User: The target is the HD domain of symmetrical bis(5'-nucleosyl)-tetraphosphatase from Halalkalibacterium halodurans.

Target sequence: RYQHTIGVMETAIDLAKLYGADQQKAELAAIFHDYAKFRDKNEMRTLIREKLSQQDILFYGDELLHAPCGAYYVREEVGIEDEDVLQAIRFHTTGRPNMSLLEKIIFLADYIEPN

Starting nanobody, numbered sequentially: QVQLQESGGGLVQPGGSLRLSCAASGFIEEDLVEYWVRQAPEKGLEWVSTIDVRTGNTYYKDSVKGRFTVSRDNAKNTLYLQMNSLKPEDAAQYYCAKLDYYYYDDGGSYTSMTYRGQGTQVTVSS

All structures and binding effects here are computed, not measured.

What does Tyr110→Trp do in the binder's CDR3?

Expert: Predicted affinity is about level, so the starting nanobody remains the reference, the best design so far. Tyrosine lies against the target's Arg1 and Phe38, while the larger tryptophan keeps only Phe38. New hydrogen bonds from binder Glu30 to the target's backbone may compensate.

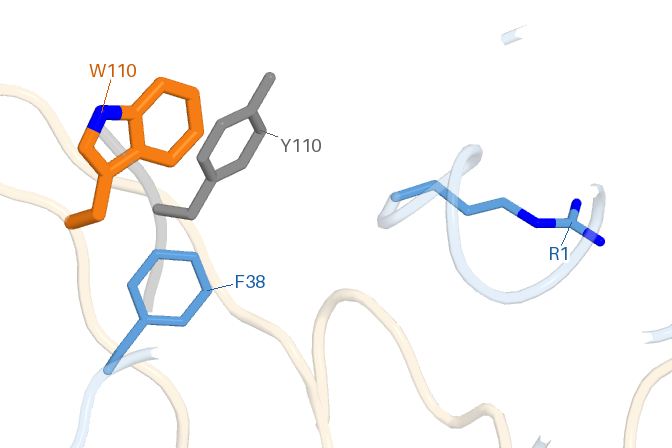
Tyr110→Trp beside target Arg1 and Phe38, with the old side chain gray, the new one orange and target residues blue. Dashes in these pictures mark polar contacts in a single prediction; the text counts only contacts that most of the models share.

User: What about Leu99→Thr, also in CDR3?

Expert: This design ranks far lower. Leucine rests against Phe32 and Tyr35, aromatic residues on a target helix, whereas threonine makes no lasting contact. It is probably too short and polar for that patch.

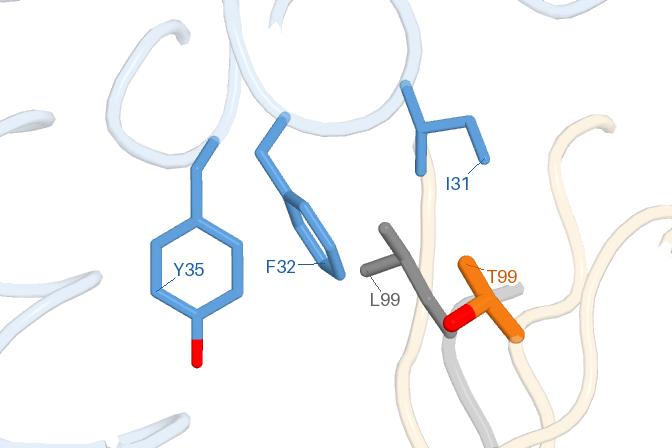
Leu99→Thr with target Ile31, Phe32 and Tyr35.

User: And Leu99→Val?

Expert: Predicted affinity falls. Valine still reaches target Tyr35 but loses Phe32, as does the binder's own Tyr35. Since valine is nonpolar but shorter than leucine, reach seems to matter here.

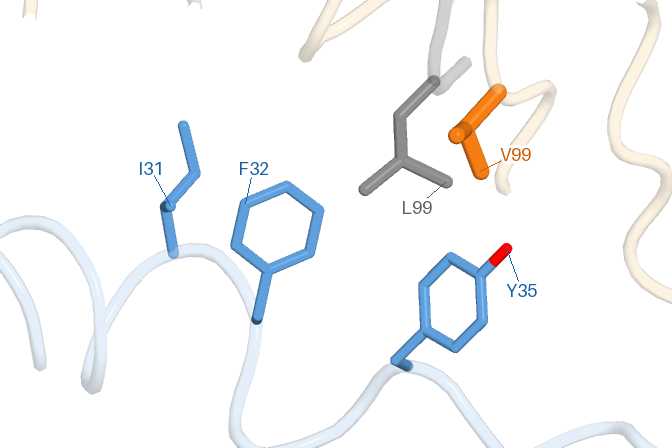
Leu99→Val with target Ile31, Phe32 and Tyr35.

User: How does Asp52→His in CDR2 fare?

Expert: It is expected to hurt. Aspartate sits near target Glu27, a like charge, while histidine touches target Met9 instead. However, binder Leu32, Tyr35 and Arg54 lose their packing against target Thr5, Phe32 and Ile6, respectively, which may outweigh any relief from repulsion.

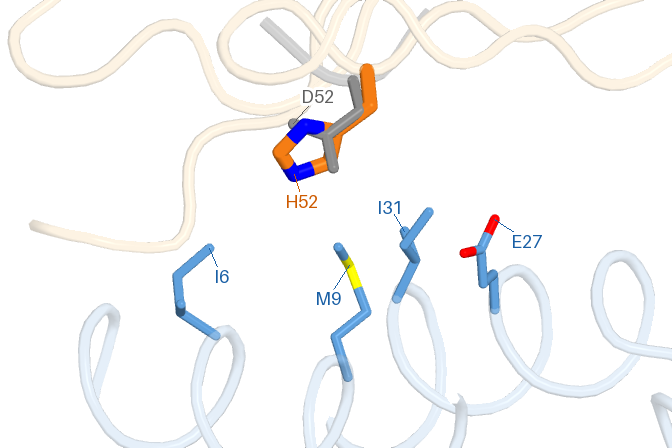
Asp52→His among target Ile6, Met9, Glu27 and Ile31.

User: What happens with Val33→Met in CDR1?

Expert: The design ranks lower. Both side chains meet target Ile31, but with methionine, binder Leu99 leaves target Phe32 and Tyr35. The longer chain may disturb the neighboring packing.

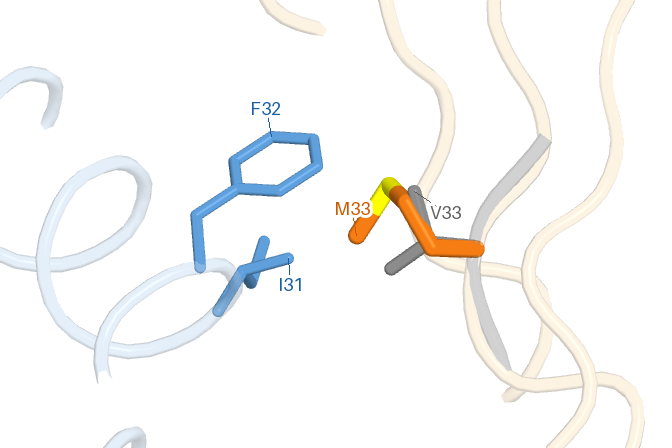
Val33→Met beside target Ile31 and Phe32.

User: And Ser109→Asp in CDR3?

Expert: Predicted affinity rises slightly, making this the reference. Neither residue holds a contact with the target, so the effect may be indirect. Binder Trp47 gains a backbone hydrogen bond with target Val78, and binder Tyr103 now meets target Arg1.

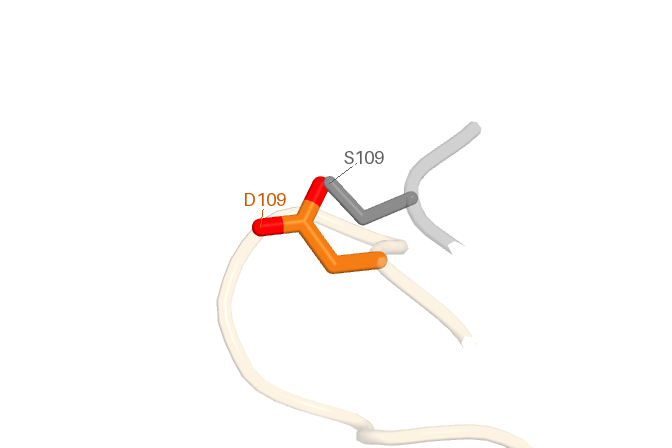
Ser109→Asp, with no target residue near enough to show.

User: What about Glu30→Tyr in CDR1 together with Asp105→Glu in CDR3?

Expert: The pair ranks slightly lower than the new reference. Position 30 touches target Tyr2 either way, and position 105 stays off the interface. Binder Asp109 now lies near the like-charged target Asp40, and some packing on target Thr5 and Phe32 is lost. Neither mutation can be blamed alone.

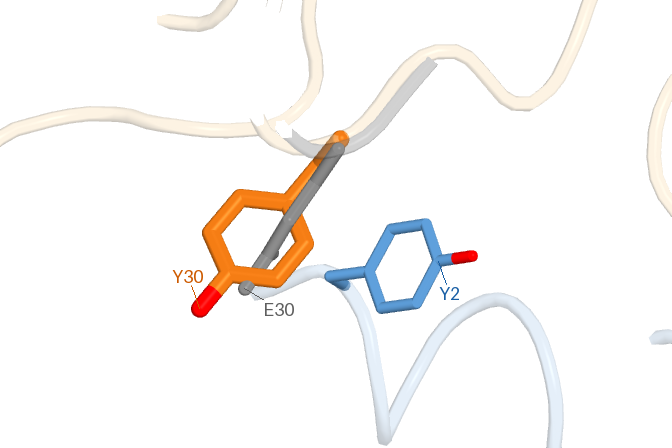
Glu30→Tyr beside target Tyr2.

User: How do Tyr104→Asp and Gly107→Arg do together in CDR3?

Expert: They are expected to help, and both join Asp109 in the reference. Position 104 has no stable contact before or after, while arginine brushes target Phe38, which glycine does not. Binder Tyr101 also settles against Phe38, though binder Tyr103 leaves target Arg1. Better coverage of that aromatic ring may explain the gain, but the two mutations' shares are unknown.

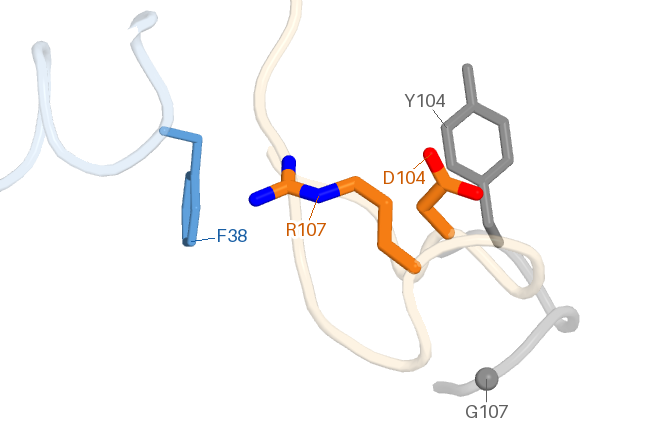
Gly107→Arg and Tyr104→Asp with target Phe38, the old binder overlaid on the new pose.

User: And Arg54→Glu in CDR2 with Tyr101→Glu in CDR3?

Expert: Predicted affinity falls. Arg54's packing on target Ile6 and salt bridge to target Glu10 give way to a like charge near Glu10. Position 101 trades target Tyr2, Phe38 and a hydrogen bond to the Asp34 backbone for packing and hydrogen bonds with Thr5. Binder Leu99 also loses both aromatic partners. Repulsion and lost packing are both plausible causes.

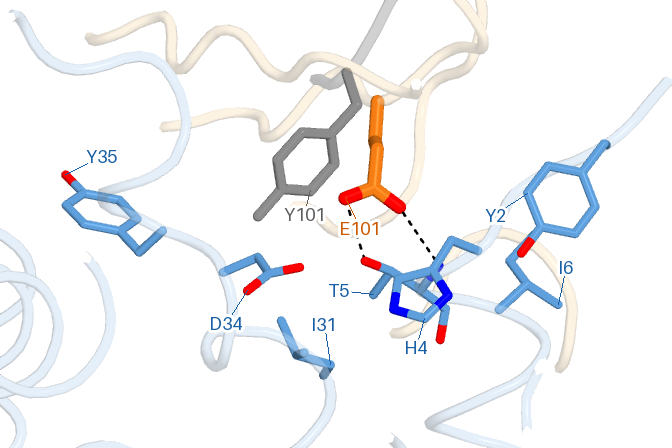
Tyr101→Glu among target residues including Tyr2, Thr5 and Asp34.

User: What does Ser112→Leu do in CDR3?

Expert: It probably ranks lower, though this is uncertain. Serine only grazes target Tyr35 and Phe38, whereas leucine packs against that tyrosine. The contacts do not explain a loss.

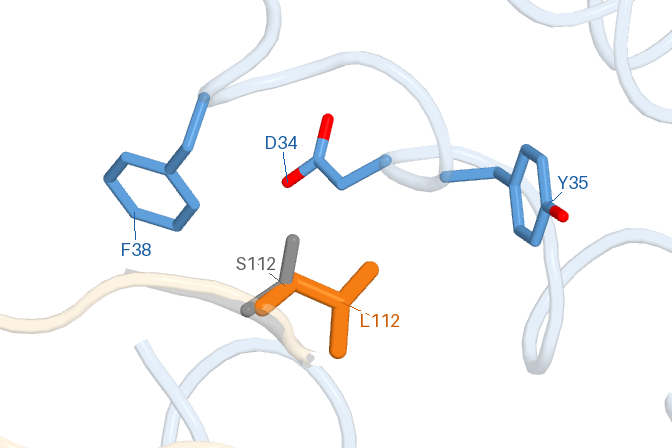
Ser112→Leu beside target Asp34, Tyr35 and Phe38.

User: How about Leu99→Tyr?

Expert: The design ranks about the same, so leucine stays. Tyrosine keeps both target Phe32 and Tyr35. Set beside threonine and valine, this suggests the position needs a side chain large enough to span both rings, whether aliphatic or aromatic.

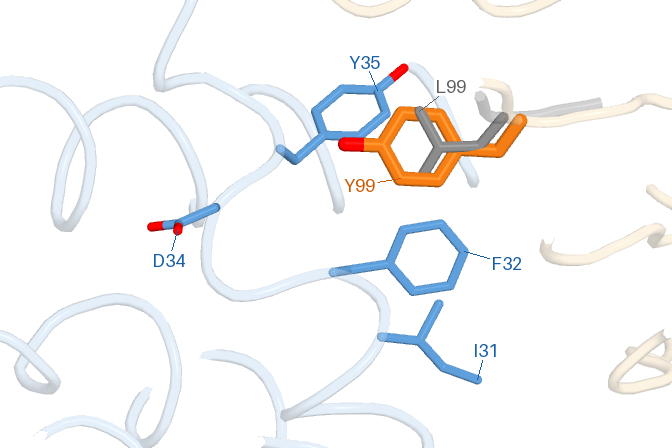
Leu99→Tyr with target Ile31, Phe32, Asp34 and Tyr35.

User: And Thr111→Asn in CDR3?

Expert: Predicted affinity rises, and Asn111 enters the reference. Both polar side chains only skim target Phe38, and nothing changes elsewhere, so the contacts leave the gain unexplained.

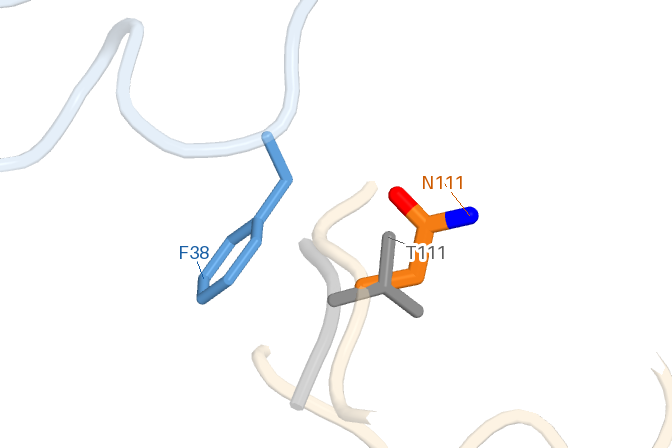
Thr111→Asn beside target Phe38.

User: What happens with Glu30→Lys?

Expert: This mutation is expected to hurt. In the current reference, glutamate has no persistent contact, while lysine reaches target Tyr2. Meanwhile binder Leu32, Val37 and Leu99 part from target Ile6, Val78 and Phe32, respectively, perhaps costing more than the new contact supplies.

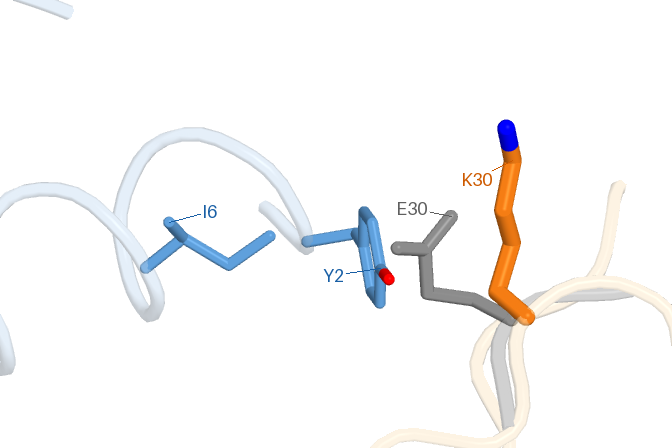
Glu30→Lys with target Tyr2 and Ile6.

User: How does Arg54→Tyr fare?

Expert: Predicted affinity hardly moves, and the reference stands. Tyrosine gives up the salt bridge to target Glu10 but keeps Ile6 and adds Arg1. Either the bridge is worth little or new contacts make up for it.

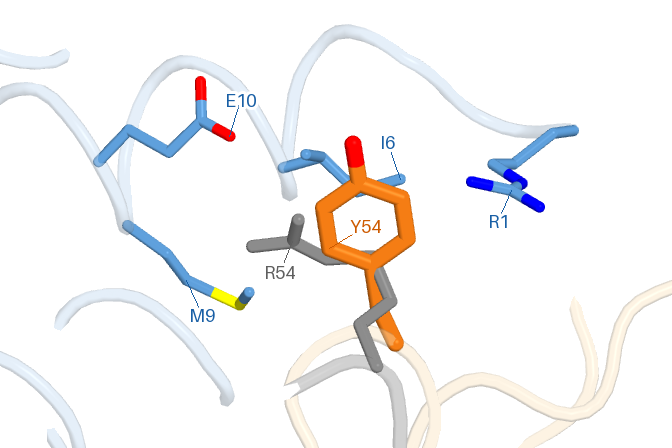
Arg54→Tyr among target Arg1, Ile6, Met9 and Glu10.

User: And Asp52→Arg?

Expert: It ranks about level and is not kept. Arginine reaches target Met9 but exchanges one like-charged target neighbor, Glu27, for another, Arg1. As with histidine, removing the acid brings no predicted gain, possibly because packing on target Thr5 and Ile6 is lost.

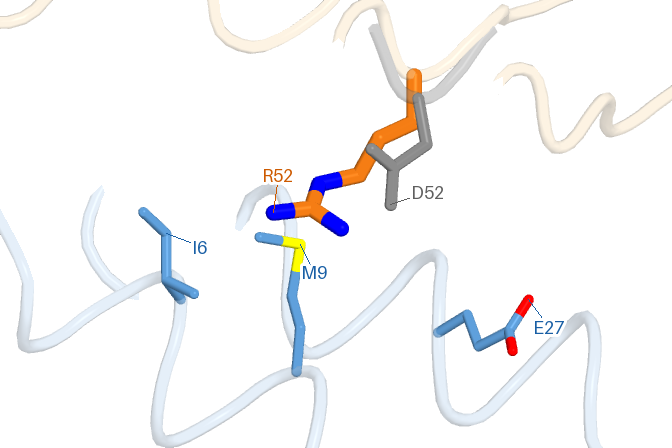
Asp52→Arg with target Ile6, Met9 and Glu27.

User: What about Ser112→Glu?

Expert: Predicted affinity falls sharply. Glutamate presses against target Tyr35, which serine only brushes, and binder contacts with target Thr5, Ile6 and Val78 thin out. Together with leucine, this suggests limited room, and a charge against an aromatic face may add to the cost.

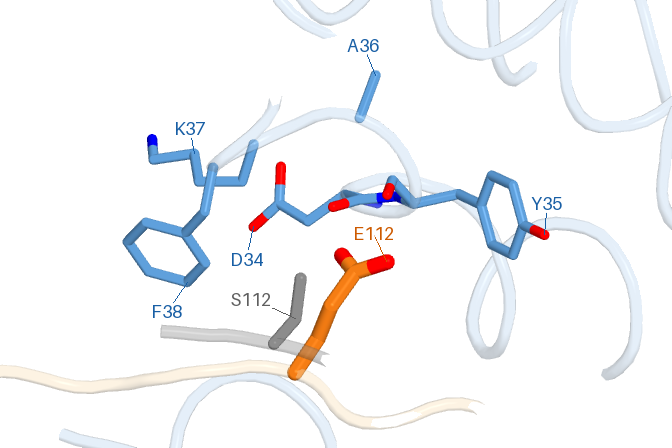
Ser112→Glu with target residues including Asp34, Tyr35 and Phe38.

User: What does Arg54→Ser do?

Expert: It is expected to make little difference, so arginine stays. Serine loses both target Ile6 and the Glu10 salt bridge, while binder Glu30 gains a bridge to target Arg1. As with tyrosine, the original bridge appears dispensable.

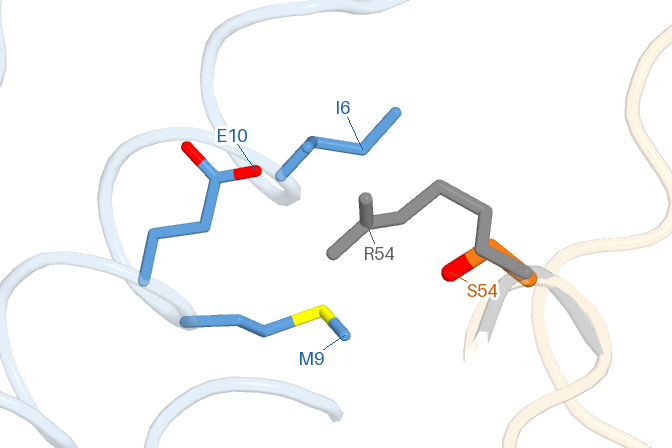
Arg54→Ser with target Ile6, Met9 and Glu10.

User: Which design is best overall?

Expert: The reference carrying Tyr104→Asp, Gly107→Arg, Ser109→Asp and Thr111→Asn ranks far higher than the start, and its interface is predicted with confidence.

Its sequence: QVQLQESGGGLVQPGGSLRLSCAASGFIEEDLVEYWVRQAPEKGLEWVSTIDVRTGNTYYKDSVKGRFTVSRDNAKNTLYLQMNSLKPEDAAQYYCAKLDYYYDDDRGDYNSMTYRGQGTQVTVSS

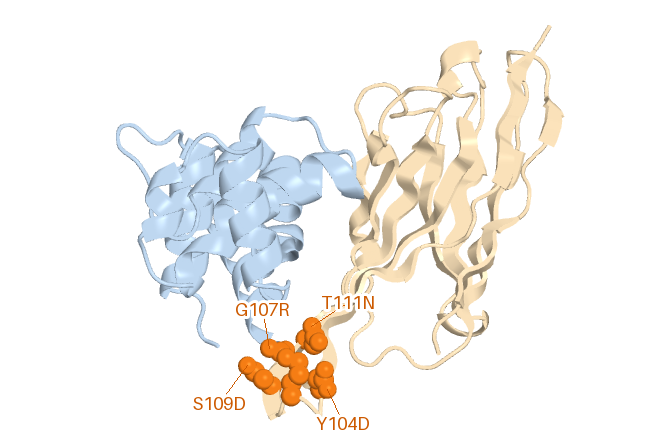
The final complex, target pale blue and binder pale orange, with side chains that differ from the start as orange spheres.

User: What does this target want from a binder?

Expert: The predictions favor a broad nonpolar and aromatic face. Binder Leu99 needs enough reach for target Phe32 and Tyr35, which tyrosine also provides. In CDR1, Leu32 covers target Thr5, Ile6 and Met9, a compact Val33 meets target Ile31, and binder Tyr35 spans target Phe32 and Val78. In CDR3, Tyr101 and Tyr110 lie against target Tyr2 and Phe38.

Framework Val37, Leu45 and Trp47 cover the target from Glu77 to Ile80, while binder Tyr59 and Tyr60 hydrogen-bond to target Glu27 and Gln24, though no mutation tests these five.

The predicted gains come from polar or charged CDR3 residues at or beyond the interface's edge, and binder position 54 accepts arginine, tyrosine or serine. The predictions favor a small serine at 112 and argue against glutamate there, short side chains at 99, methionine at 33, histidine at 52, lysine at 30, and paired glutamates at 54 and 101.